The starting design is a nanobody that sits across a helix and a neighbouring strand and loop of its target, a DUF6711 family protein from Paenibacillus.

Target sequence: MISINGNTLPSPTTYKVSIQDLSKGERNVNGLLLLERIATKRKIDLGWKMLTQAQFATILTLVSAVFFEVEYQDPQAGRKTGTFYAGDRTAPALFYTNGVVQYSEVSFSIIER

Starting nanobody: QVQLQESGGGLVQPGGSLRLSCAASGDNFRILFVGWYRQAPGHQRELVAVKDIFDNEIYTESVKGRFTISRDNARKMVYLQMNSLKPEDTAVYYCNAIVVEPRGGRLRPGEYWGQGTQVTVSS

Residues are numbered sequentially along each chain, not by an antibody scheme. The binder's CDR1 and CDR3 rest on the target helix running from Q53 to T61. Its CDR2 lies along target residues R89 to Y96 and reaches Y103, while framework residue L47 meets target Y96 and V101. All structures and binding outcomes here are predicted, not measured. Each mutant is built on and compared with the incumbent, the best design so far.

Q: Does F54W sacrifice binding strength?

A: No, predicted strength is preserved. The larger CDR2 ring keeps target F56, A91 and P92 and trades R89 for L60, while binder N56 loses its hydrogen bond to the target's P92 backbone. Gains and losses may cancel, and the starting design stays.

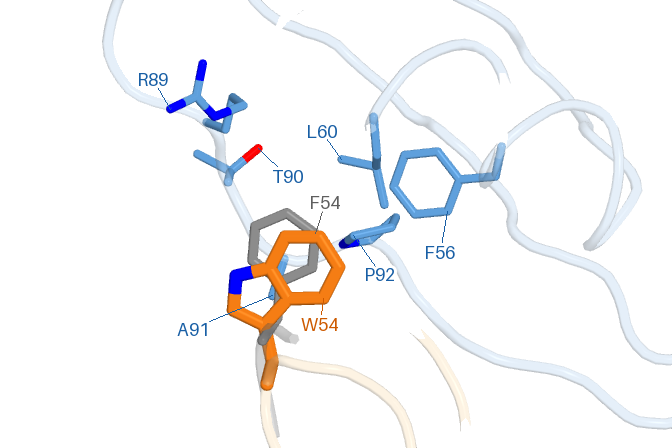
F54W near target F56, L60, R89 and P92, with the old side chain gray, the new one orange and target residues blue. Here and below, any dashes link polar atoms that lie close in one sampled model; the text follows the consensus of the predictions, so the two can differ.

Q: Is it true that F54Y/N56H would leave binding unaffected?

A: Yes, essentially, in the prediction. Tyrosine keeps target F56, A91 and P92 but leaves R89. Histidine, also in CDR2, gives up the bond to target P92 and rests against A91 and L94. The pair is not kept.

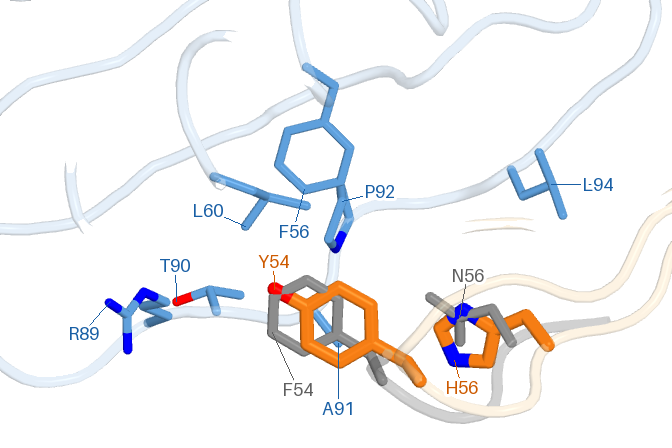
F54Y/N56H beside target F56, A91, P92 and L94.

Q: After D52G, does the binder attach better?

A: No, it is predicted to attach about as before. This CDR2 aspartate touches and hydrogen-bonds to target Y103, whereas glycine makes no lasting contact. The bond seems dispensable, though D52 stays.

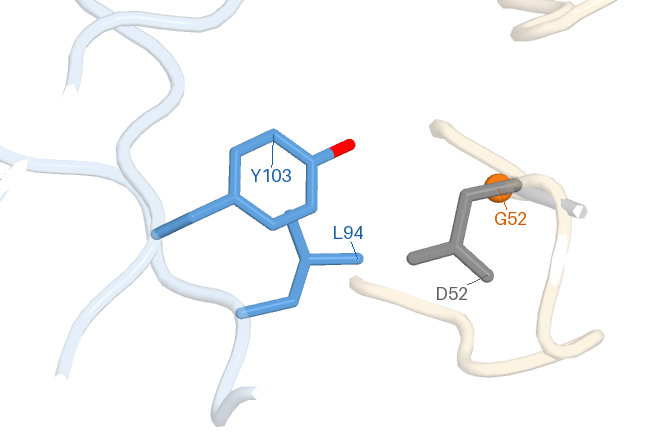
D52G with target L94 and Y103.

Q: Does V100N cost binding strength?

A: No, modelled strength holds. Asparagine lies against target T61 as the CDR3 valine does, so this spot appears to tolerate a polar group. The incumbent stands.

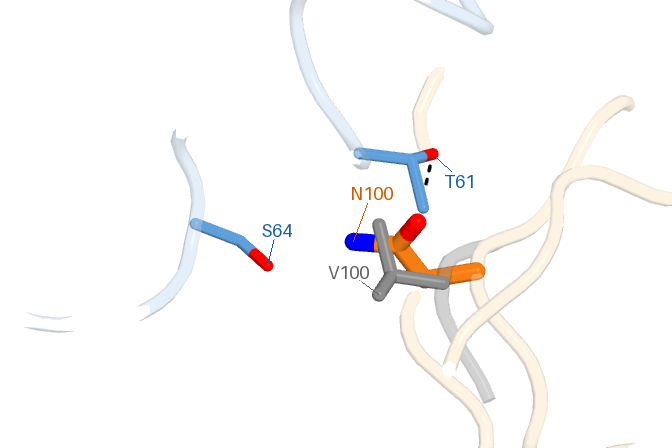
V100N near target T61 and S64.

Q: Would F54Y alone leave binding unaffected?

A: Yes, predicted binding hardly moves. Tyrosine again keeps target F56, A91 and P92 without R89, and binder R106 loses its hydrogen bond to the target's N5 backbone. The added hydroxyl finds no partner on the target, and the swap is dropped.

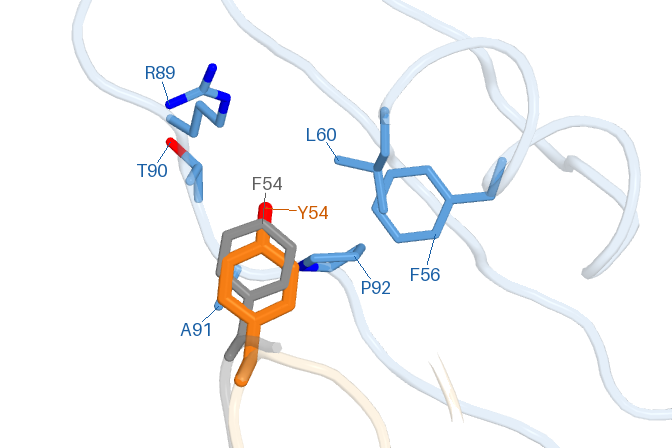
F54Y among target F56, R89, A91 and P92.

Q: Does the binder attach better after R108S?

A: No, the prediction is about the same. Arginine and serine both only graze target T61, so this CDR3 position probably contributes little. Nothing is carried forward.

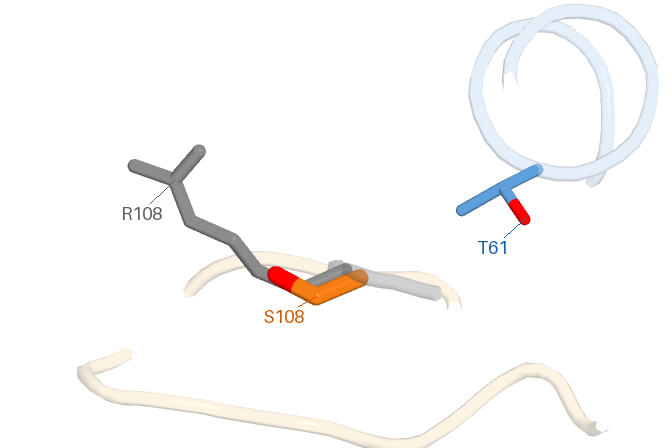
R108S beside target T61.

Q: Is binding strength sacrificed by I58L?

A: No, predicted strength improves, and this mutant becomes the incumbent. Both CDR2 side chains lie on target L94, F95 and Y96, so the contacts alone don't explain the gain. Leucine branches farther from the backbone and may fit this hydrophobic strand more comfortably.

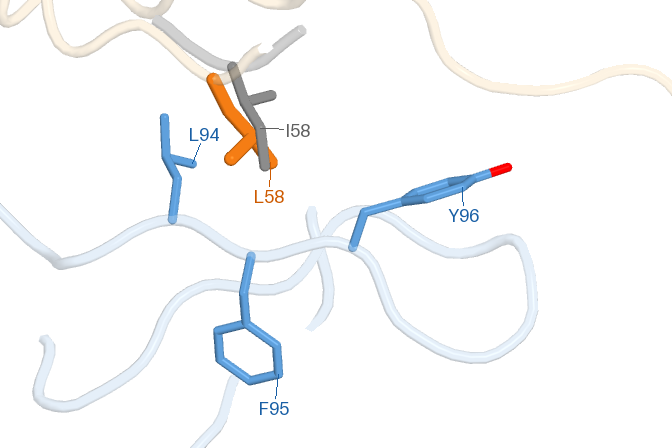
I58L against target L94, F95 and Y96.

Q: Is it true that L32V would leave binding unchanged?

A: No, binding is predicted to drop, so L32 stays. Valine still meets target A57 and L60 from CDR1, while binder L107 replaces P109 against target T61. The shorter side chain may fit the helix less snugly, though its unchanged partners leave the cause uncertain.

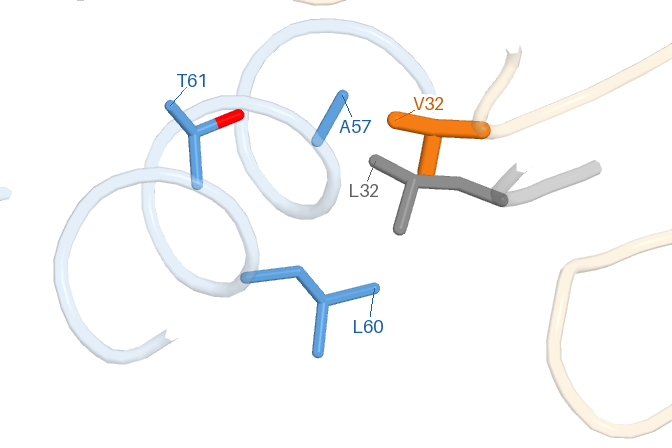
L32V near target A57, L60 and T61.

Q: After L58D, does the binder attach better than before?

A: No, it is predicted to attach less well, and L58 stays. Aspartate keeps target L94 and Y96 and hydrogen-bonds to the Y96 backbone, but loses F95. Binder V50 gains target L94, and binder P109 leaves target A57. The new bond probably cannot repay the cost of putting a charge on a hydrophobic surface.

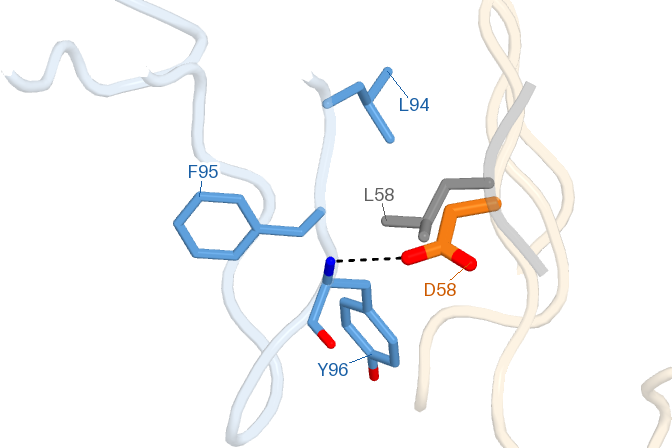
L58D with target L94, F95 and Y96.

Q: Does F33Q sacrifice binding strength?

A: Yes, predicted strength falls, and the swap is rejected. The CDR1 phenylalanine spans target Q53, F56, A57, L60 and Y103. Glutamine keeps Q53 and hydrogen-bonds to Y103 but loses the rest. Broad nonpolar cover seems worth more here than a polar bond.

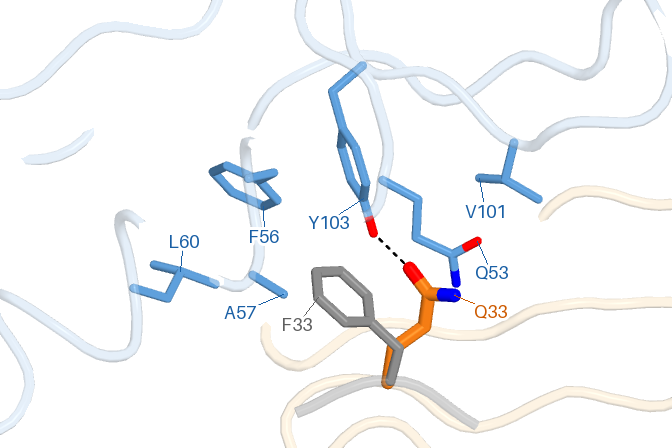
F33Q among target Q53, F56, A57, L60 and Y103.

Q: Would I98A leave binding to the target unaffected?

A: No, computed binding drops, so the incumbent holds. The CDR3 isoleucine rests on target Q53, whereas alanine only brushes A57, and binder P109 loses that same target residue. Trimming the side chain probably leaves a gap against the helix.

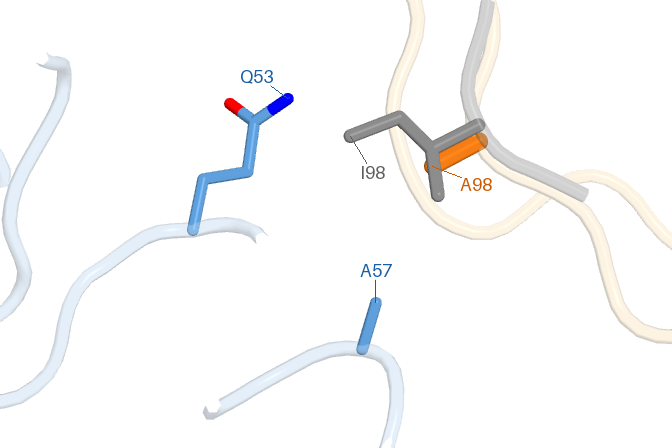
I98A near target Q53 and A57.

Q: Does the binder attach better with F33L?

A: No, it attaches less well in the prediction, and F33 stays. Leucine keeps target Q53, F56 and Y103 but misses A57 and L60. Binder L32 and P109 also lose target A57, and binder F54 loses target F56, although binder R30 gains a hydrogen bond to the target's S64 backbone. Being hydrophobic is apparently not enough without the ring's size and shape.

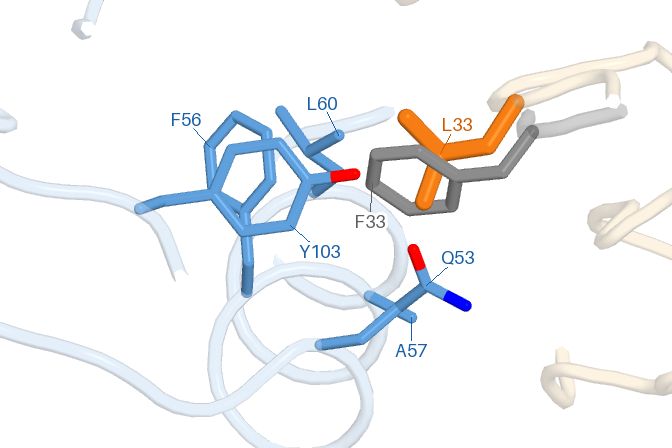
F33L with target Q53, F56, A57, L60 and Y103.

Q: Does F54W/N56Q give up binding strength?

A: No, predicted strength improves, and both swaps join I58L in the incumbent. Tryptophan keeps target F56, R89 and P92, adds T90 and A91, and hydrogen-bonds to the R89 backbone. Glutamine retains the bond to the target's P92 backbone while moving from L94 to A91. Elsewhere, binder P109 gains target T58 and binder F33 loses target F56.

F54W alone made no predicted difference earlier, when the P92 bond was lost, so the longer glutamine may let that bond coexist with the larger ring. But N56Q is never tried alone and position 58 has since changed, so neither swap can take the credit.

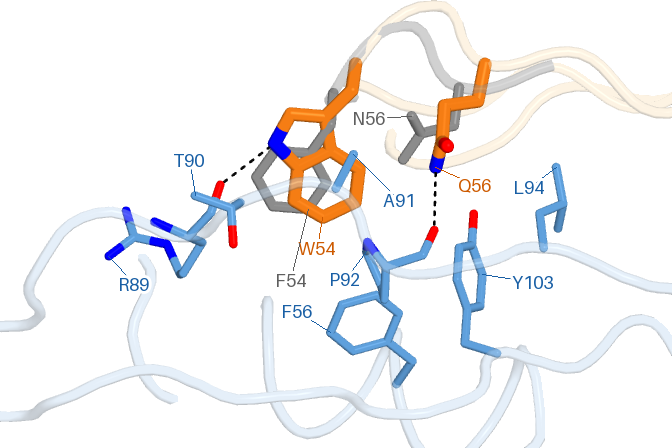
F54W/N56Q along target R89, T90, A91 and P92.

Q: Is it true that F33L/L107Q would leave binding unaffected?

A: No, binding is expected to drop, and neither swap is kept. Leucine at 33 holds only target Q53, losing A57, L60 and Y103. Position 107 in CDR3 skims target T61 and S64 with either side chain. Binder L47 also leaves target V101, and binder P109 leaves target A57. F33L is the likelier cause, since it lowered predicted binding alone.

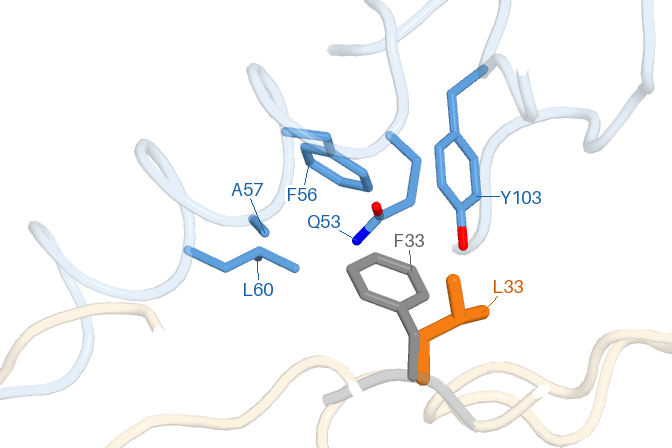
The F33L swap near target Q53, A57, L60 and Y103.

Q: After I98F, does the binder attach better?

A: Yes, it is predicted to attach better, and this mutant is the new incumbent. Phenylalanine extends the contact from target Q53 to A54 and A57. Binder F33 regains target F56, while binder P109 leaves target A57. The small alanines plausibly leave room for a ring to lie on the helix, which fits the opposite result with I98A.

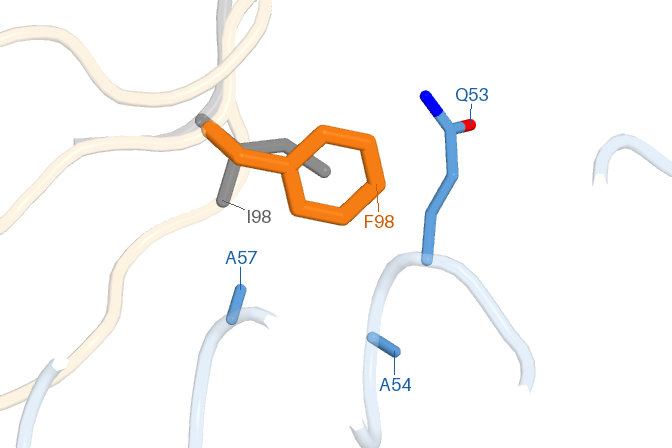
I98F against target Q53, A54 and A57.

Q: Does D52N sacrifice binding strength?

A: No, modelled strength is preserved. Asparagine keeps the hydrogen bond to target Y103 with less packing, and binder W54 picks up target L60. As with glycine, the charge seems unnecessary, but the incumbent is unchanged.

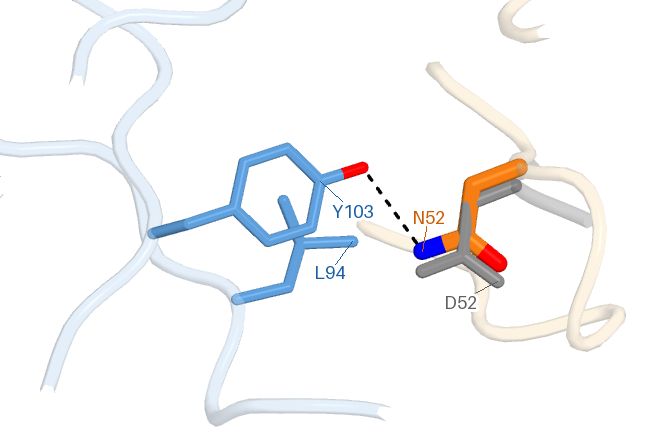
D52N with target L94 and Y103.

Q: Would V100S leave binding unaffected?

A: Yes, essentially, as computed. Serine stays against target T61 and adds a hydrogen bond to it, and binder W54 gains target L60. The bond may merely replace one with water. V100 stays.

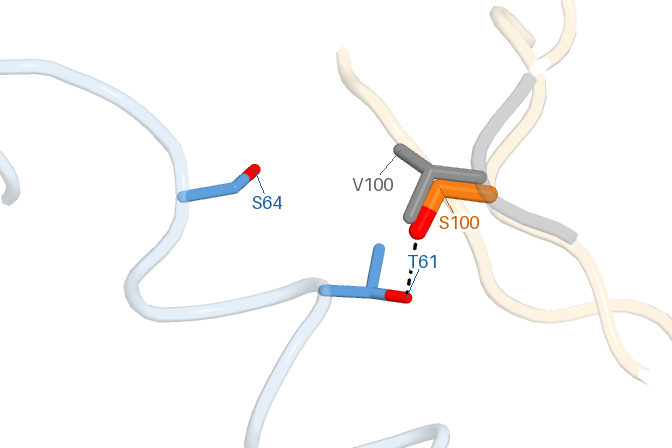
V100S beside target T61 and S64.

The best design overall carries F54W/N56Q/I58L/I98F. It is predicted to bind far better than the start, with a confidently modelled interface.

Final nanobody: QVQLQESGGGLVQPGGSLRLSCAASGDNFRILFVGWYRQAPGHQRELVAVKDIWDQELYTESVKGRFTISRDNARKMVYLQMNSLKPEDTAVYYCNAFVVEPRGGRLRPGEYWGQGTQVTVSS

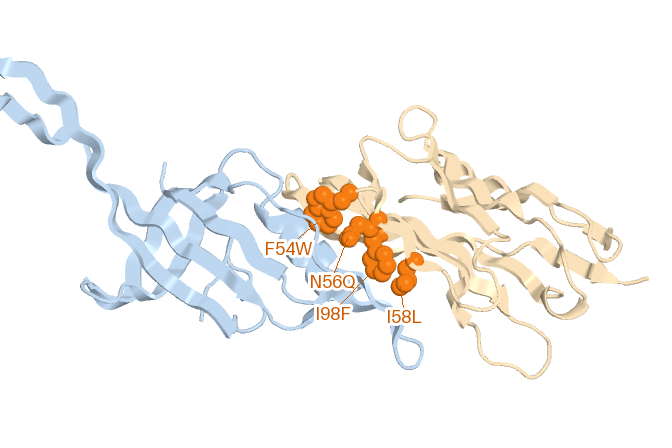
The whole final complex, with the target pale blue, the binder pale orange and the side chains that differ from the start as orange spheres.

The predictions favor a binder that covers this target's helix with large nonpolar side chains. That means phenylalanine at binder position 33, bridging the helix and target Y103, phenylalanine at 98 over target Q53, A54 and A57, and leucine rather than valine at 32. On the target's L94 to Y96 strand, they favor leucine at binder position 58. Along the target's R89 to P92 loop, they favor tryptophan at 54 together with glutamine at 56, each hydrogen-bonded to the target backbone.

Binder positions 52, 100 and 108 tolerate the swaps tried, with no predicted gain. The changes to avoid are shrinking 32, 33 or 98, putting a charge at 58, and trading broad hydrophobic contact for a lone hydrogen bond.